Designing an antibody Fv against a DUF5615 domain-containing protein

The binder covers a patch of loops, flanked by helices and strands, on a DUF5615 domain-containing protein from an unclassified Mesorhizobium. This surface mixes hydrophobic side chains with acidic and basic ones.

Target sequence: MLKLMLDENISPALNKPLWEMQVDTTSTRDRNMLKAGDHEVWKVAQDEDRSVVTINYGDFERLARLTPRHAGLVIIPSGRGRDGQLKLIQSVVESVRAENAVLPSFRGRVFKISEDGTISVEQTPDPQAARVALRVVS

Starting Fv, heavy and light variable domains: VH: EVQLQQSGAELVKPGASVKLSCKASGYNITRLAVYWVKQRPGQGPEWIGEIDPKYGITKFNEKFKSKATLTVDKSSSTAYIQLSSLTSEDSAVYYCSSNIFSRNPPKSGLYWGQGTTLTVSS VL: DVVMTQTPKFLLVSAGDRVTITCKASQSVNDRLAWYQQKPGQSPKLLIYYADRRYTGVPDRFTGSGYGTDFTFTISAVQAEDLAVYFCQQLNSYPLTFGGGTKLEIK

The two are predicted to dock like this:
Amino acid sequence: MLKLMLDENISPALNKPLWEMQVDTTSTRDRNMLKAGDHEVWKVAQDEDRSVVTINYGDFERLARLTPRHAGLVIIPSGRGRDGQLKLIQSVVESVRAENAVLPSFRGRVFKISEDGTISVEQTPDPQAARVALRVVS
Amino acid sequence: EVQLQQSGAELVKPGASVKLSCKASGYNITRLAVYWVKQRPGQGPEWIGEIDPKYGITKFNEKFKSKATLTVDKSSSTAYIQLSSLTSEDSAVYYCSSNIFSRNPPKSGLYWGQGTTLTVSS
Amino acid sequence: DVVMTQTPKFLLVSAGDRVTITCKASQSVNDRLAWYQQKPGQSPKLLIYYADRRYTGVPDRFTGSGYGTDFTFTISAVQAEDLAVYFCQQLNSYPLTFGGGTKLEIK
């Protein structure tokens, strides 16, 4: 199930078109969290299994590295209007649905969309899974 | 209320074909993939394949590629599986499943139909 | 195809017992694993997704764990209504294969 939390720099007017794509979308504005720090937004998103959508690399990318198996992070370029933001978010939603239609997921991955619309994906390492595997072998 | 309603039990002869239906009520499933599962008694379920009606894309378990045809009728919000050249090995319960998002009432999740029992007997 | 080997095939336990069921994948499926409950005469019900995430409305006694090839499903204190067949499904690679199932009975 795809669920999104739109950060304050993403238009909340995107909720309706994303709902029409069957994406459960909310925003920091809808949650009265416009004054909340990124760590608080991140915590709410993780508790609700929502991928955060933002134009800001800094705090969210660091929070993702600190959260094994996080609910996902989508970073889009700045300087886009509502329709430009929507097209980019739509493209990443379609990408994950093409991978798996049964349980599509952003989980554990950081999706970065470049200025030309190219999607790059980074898997966040789970150090606990790696340690367990090494111990079993040795 | 969101539900997947499957067609009733079928009794058919070997060599025939049958078409089983899966209708969404309370929501339109034409924008999300529908997938199908075969389950024989005492055996684990088998994933048959899926259809994404937005793009017209199907994916199959190779085992079922020549056995099953998946379609969706957008106007009726109904998915179909057609099974051809039936044998006794096709006797099973067939389930449809889909991820469904509804705002009224607010529900989201992975939903399964109630299953359709197919019996192939001479 | 990824083969899911599920053990045990059958459990007979008393109410309040702890139940452990395992699934082993023939190759890594990362965390893309689900656990289902199927009560007699019913369709499957999703309990756990992404190996360890409890689905909405599922009681806390149901837990999952694992990553890669080895996965565990636990019922911490079995109740009478938990009588069912339980099975895993890997969701990493097509075809999306299931484990063979575990029939849980309660004395």

Numbering runs sequentially along each chain rather than following an antibody scheme. Binder residues are labelled heavy or light, and all others belong to the target. Every structure and outcome here is computed and would need confirming by experiment. Each mutant is compared with the parent sequence, the best design so far.

1. Q: Is the heavy S108R/L110W plus light R53H mutant predicted to be the better binder? A: No, it is predicted to be far worse. In the parent, heavy Ser108 rests against Met1, heavy Leu110 grazes Val102, and light Arg53 hydrogen-bonds to the Gln46 backbone while lying against Asp49. Larger heavy-chain residues may crowd the interface, and histidine lacks arginine's reach, but the mutant has no reliable bound model to check either idea.

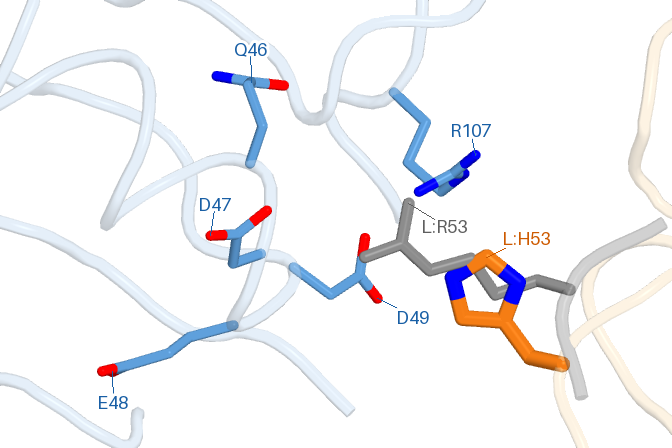
Light R53H near Gln46, Asp49 and Arg107, with the old side chain gray, the new one orange and target residues blue. In every panel, a dashed line is a polar contact in that particular model; the description keeps to bonds found in a majority of the models.

2. Q: Does heavy Y27G with light D31K give better affinity than the parent sequence has? A: No, predicted affinity is much poorer. Heavy Tyr27 normally hydrogen-bonds to Gln22, and light Asp31 forms a salt bridge with Arg107. Glycine removes the first side chain, while lysine brings a positive charge toward the target's arginine. Either could explain why the mutant cannot be placed with confidence.

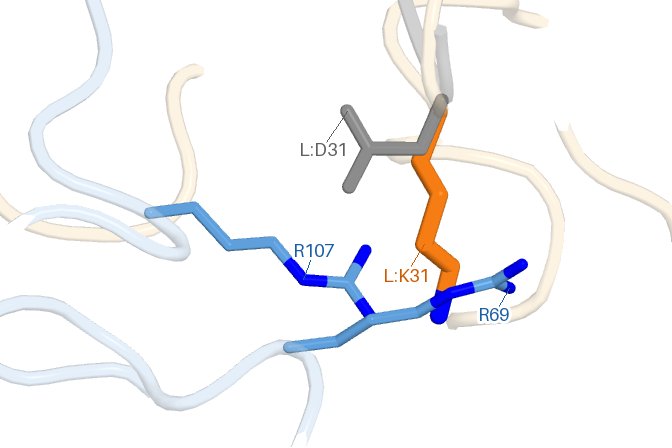
Light D31K beside the target's Arg69 and Arg107.

3. Q: How would heavy L110I with light R32S/Y94T change the interaction? A: By the prediction, hardly at all, so the parent stays. Heavy 110 trades a faint contact with Val102 for one with Met1. Light Ser32 removes a positive charge near Arg109, light Thr94 gives up tyrosine's hydrogen bond to the Ala101 backbone, and neither holds a lasting contact. Elsewhere, light Tyr50 gains packing on Leu103, while the light Asp52 bridge to Arg107 and two hydrogen bonds disappear. Gains and losses may cancel.

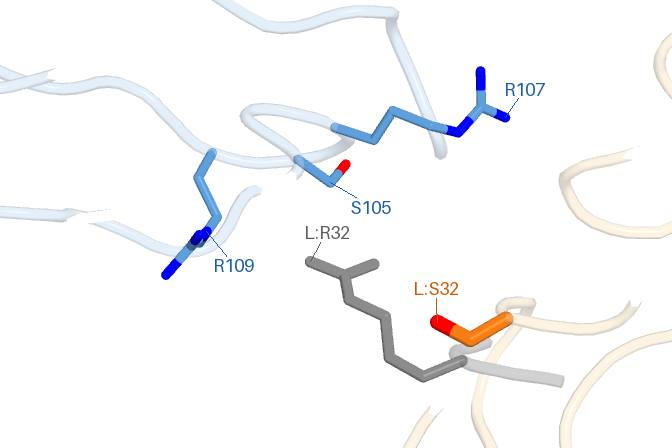
Light R32S with the target's Ser105, Arg107 and Arg109.

4. Q: What effect does heavy Y35F/S108A have on affinity? A: Computed affinity decreases sharply. In the parent, heavy Tyr35 leans on Val102 and heavy Ser108 on Met1; the mutant yields no trustworthy complex. Each mutation removes only a hydroxyl, and these packing contacts do not explain so large a loss.

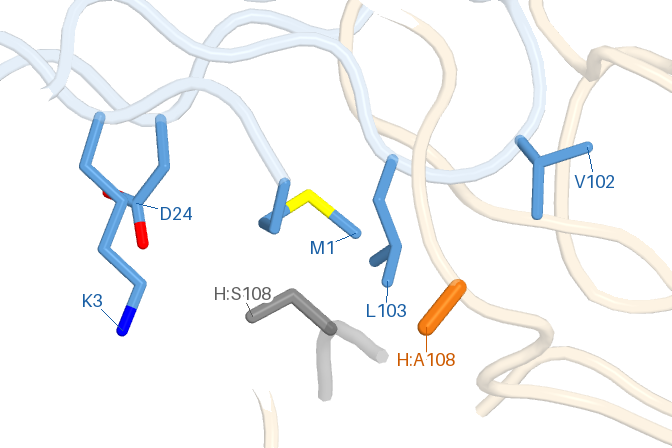
Heavy S108A near the target's Met1, Asp24 and Val102.

5. Q: Should heavy N99D with light D31S go into affinity maturation? A: No; the pair is predicted to undermine binding badly. Heavy Asn99 hydrogen-bonds to the Val102 backbone, and aspartate cannot donate such a bond as an amide can. Serine at light 31 lacks the charge for the Arg107 salt bridge. Both are plausible causes, though the new contacts are uncertain.

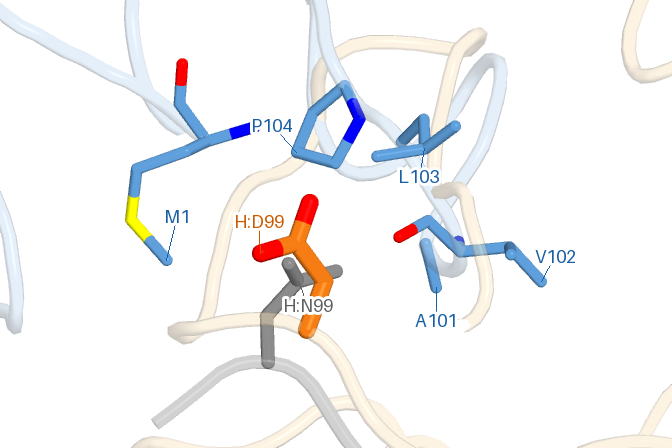
Heavy N99D with the target's Met1 and the loop from Ala101 to Pro104.

6. Q: What is the predicted effect of heavy I100G with light L96S on binding? A: Positive. This mutant becomes the parent sequence. Heavy Ile100 only brushes Met1, and glycine makes no stable contact, while light Ser96 sits against Val102 as leucine does. Heavy Lys59 switches its hydrogen bond from the Ala98 backbone to Asn100, heavy Ser108 meets Asp24, and light Tyr50 meets Leu103. Heavy Tyr35 leaves Val102, and heavy Tyr55 loses its bond to Glu94. Smaller side chains may let the Fv settle differently, but neither mutation can be credited alone.

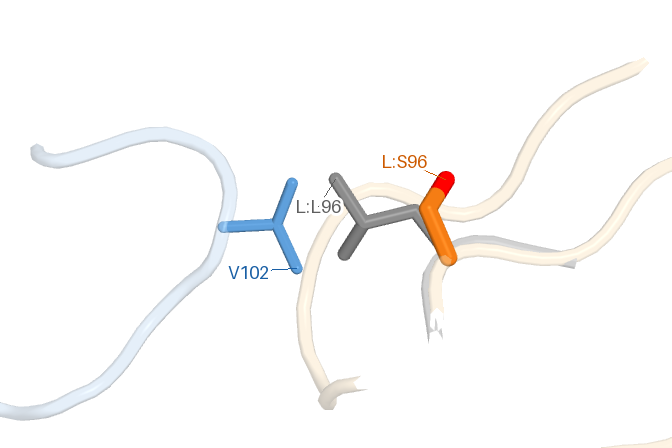
Light L96S beside the target's Val102.

7. Q: Is light D31A/R32Y predicted to make the better binder? A: No, a far worse one. In the current parent, light Asp31 pairs with Arg107, and light Arg32 touches Ala101 and hydrogen-bonds to the Leu103 backbone despite nearby Arg109. No dependable arrangement emerges for the mutant. The missing carboxylate, shared with mutants 2 and 5, is a likely contributor.

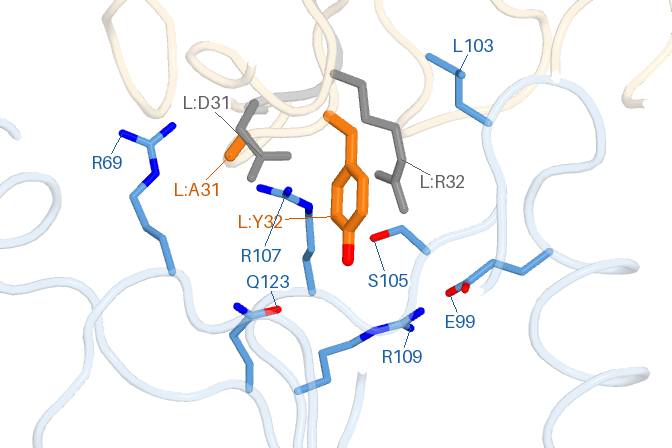
Light D31A/R32Y near the target's Leu103, Arg107 and Arg109.

8. Q: Does heavy L32N with light R32A/R53Q improve on the parent's affinity? A: No, expected affinity is much poorer. The mutations disturb heavy Leu32 against Gln22, light Arg32 at the Leu103 backbone and light Arg53 at the Gln46 backbone, and the mutant's placement is unresolved. Since light 32 accepts serine in mutant 3, albeit in an earlier parent, suspicion leans toward the other two changes.

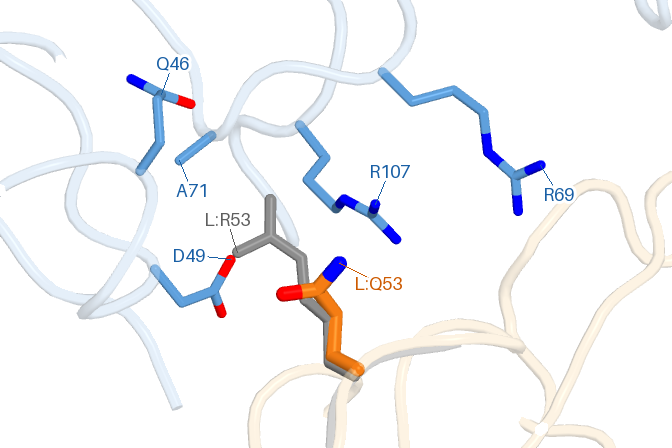
Light R53Q with the target's Gln46, Asp49 and Arg107.

9. Q: How would heavy R31G/L32Q alter the interaction? A: Its modelled strength would likely stay the same, and the parent is kept. Both original residues lie against Gln22. Heavy Gln32 preserves that contact, heavy Gly31 nearly loses it, and light Tyr49 gains a hydrogen bond to Asp49. The arginine at heavy 31 therefore seems dispensable.

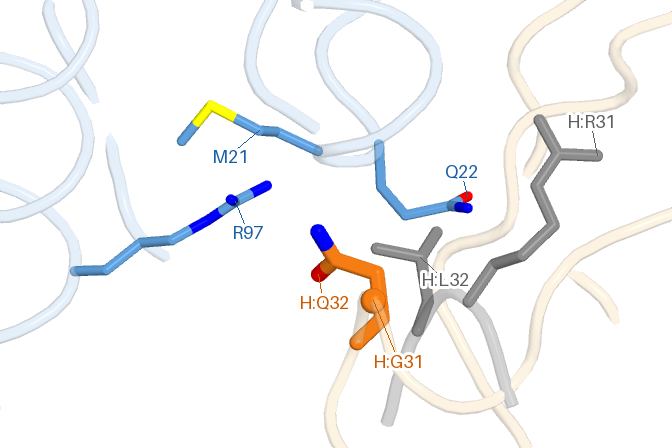
Heavy R31G/L32Q near the target's Met21, Gln22 and Arg97.

10. Q: What happens to affinity with heavy L32F and light Y55R? A: There is no discernible computed effect, so neither is carried forward. Heavy Phe32 keeps leucine's contact with Gln22 and also reaches Met1, while light 55 loses its marginal touch on Met1. Salt bridges appear from heavy Arg31 to Glu20 and from light Arg32 to Glu99. Added contacts need not pay, perhaps because pairing charges means giving up their contacts with water.

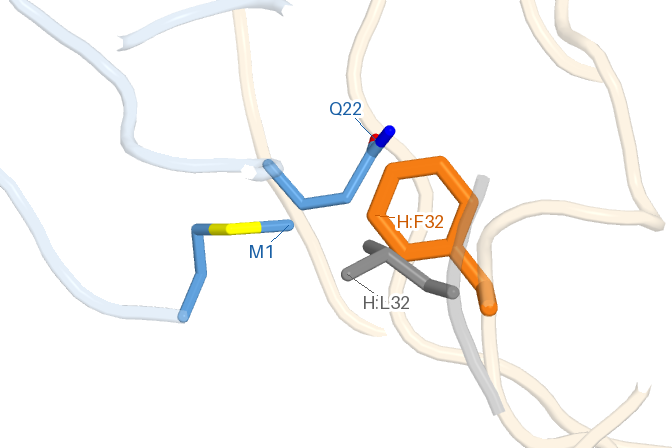
Heavy L32F with the target's Met1 and Gln22.

11. Q: Does heavy F101L/K107R belong in affinity maturation? A: It is optional; predicted binding seems unaffected, and the parent stands. Heavy Leu101 covers Trp19 and Asp24 as phenylalanine does, adding packing and a backbone hydrogen bond with Gln22. Heavy Arg107 drops lysine's slight contact with Asp24. A nonaromatic hydrophobe apparently serves at heavy 101.

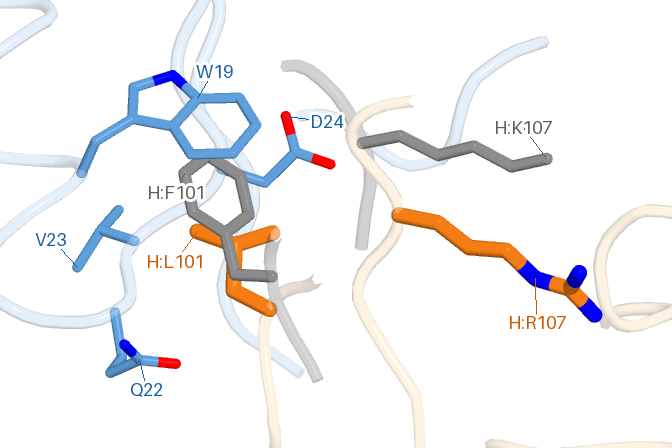
Heavy F101L/K107R near the target's Trp19, Gln22 and Asp24.

12. Q: In brief, what does heavy Y55T/I57T/G100P do to predicted binding? A: The effect is strongly negative. None of the three parent residues contacts the target consistently, and the mutant has no convincing bound structure, so contacts offer no explanation. Proline may restrict the CDR-H3 backbone, or the threonines may reshape CDR-H2.

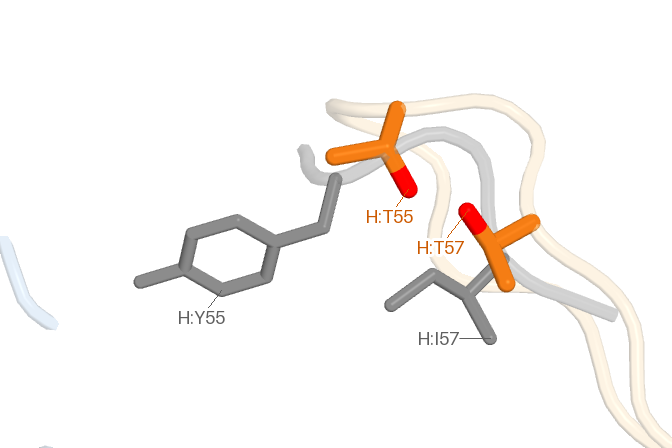
Heavy Y55T/I57T, with no target residue close enough to draw.

13. Q: Is light D31R/R53Y predicted to bind better than the parent? A: No, far worse. Arginine replaces the acid that pairs with Arg107, and tyrosine replaces the side chain bonded to the Gln46 backbone. The new contacts cannot be assigned reliably, but charge repulsion and a lost hydrogen bond would fit earlier results at these positions.

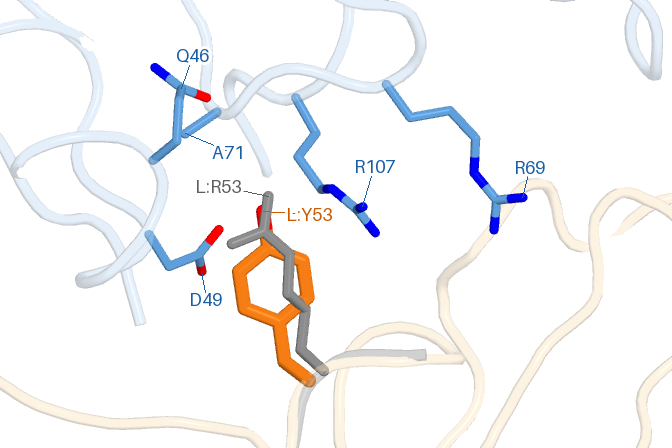
Light R53Y near the target's Gln46, Asp49 and Arg107.

14. Q: Does heavy R31F/D52N/S102L give better affinity than the parent sequence? A: Yes, predicted affinity is better, and these mutations are kept. Heavy Arg31 lies against Gln22, whereas phenylalanine only skims Glu20 and Gln22. Heavy 52 and heavy 102 make no persistent contact before or after. Heavy Phe101 and heavy Ser108 both gain packing on Met1, suggesting an indirect benefit through loop positioning that cannot be traced to one mutation.

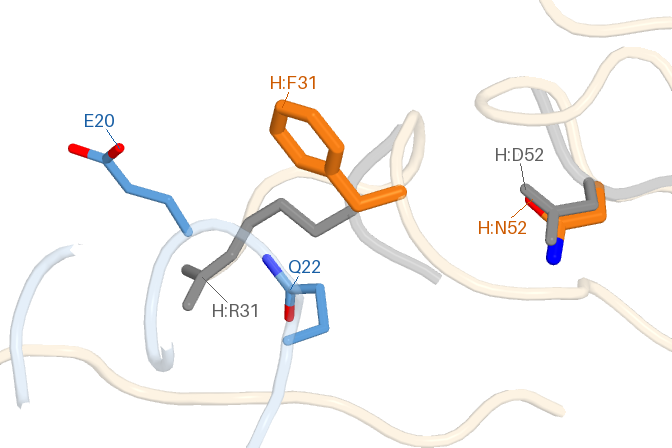
Heavy R31F/D52N with the target's Glu20 and Gln22.

The best design combines heavy R31F/D52N/I100G/S102L with light L96S. It is predicted to bind far better than the start, with moderate confidence in its modelled interface.

Final sequence: VH: EVQLQQSGAELVKPGASVKLSCKASGYNITFLAVYWVKQRPGQGPEWIGEINPKYGITKFNEKFKSKATLTVDKSSSTAYIQLSSLTSEDSAVYYCSSNGFLRNPPKSGLYWGQGTTLTVSS VL: DVVMTQTPKFLLVSAGDRVTITCKASQSVNDRLAWYQQKPGQSPKLLIYYADRRYTGVPDRFTGSGYGTDFTFTISAVQAEDLAVYFCQQLNSYPSTFGGGTKLEIK

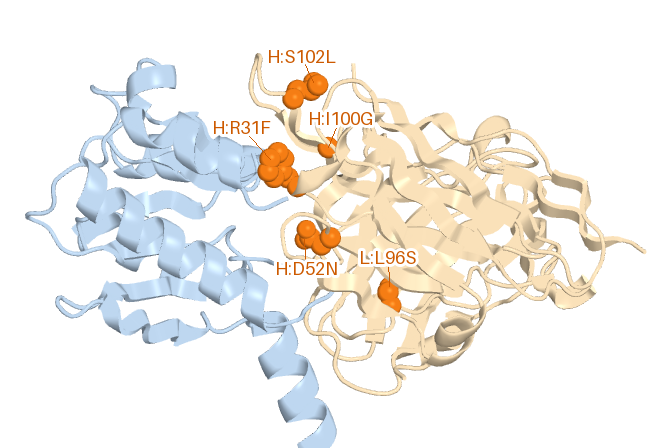
The final complex, with the target pale blue, the binder pale orange and side chains that differ from the start as orange spheres.

What does this target want from a binder? The predictions favor acids facing its basic patch: light Asp31 at Arg107, and light Asp52 at Arg69 and Arg107. They also favor the long hydrogen-bond donor light Arg53, which reaches the Gln46 and Asp47 backbones, and the small, polar heavy Ser108, which bonds to Asp24. Every mutant altering light 31, light 53 or heavy 108 fares far worse, although each carries other mutations too.

Packing supplies much of the rest. Light Tyr50, light Leu91 and light Tyr94 cover the loop around Val102 and Leu103, while a hydrophobe at heavy 101 covers Trp19. Heavy 32 can meet Gln22 with leucine, glutamine or phenylalanine. Finally, the predictions favor the small pair of heavy Gly100 and light Ser96, and argue against combinations that put proline at heavy 100, add bulk at heavy 108 or remove the negative charge at light 31.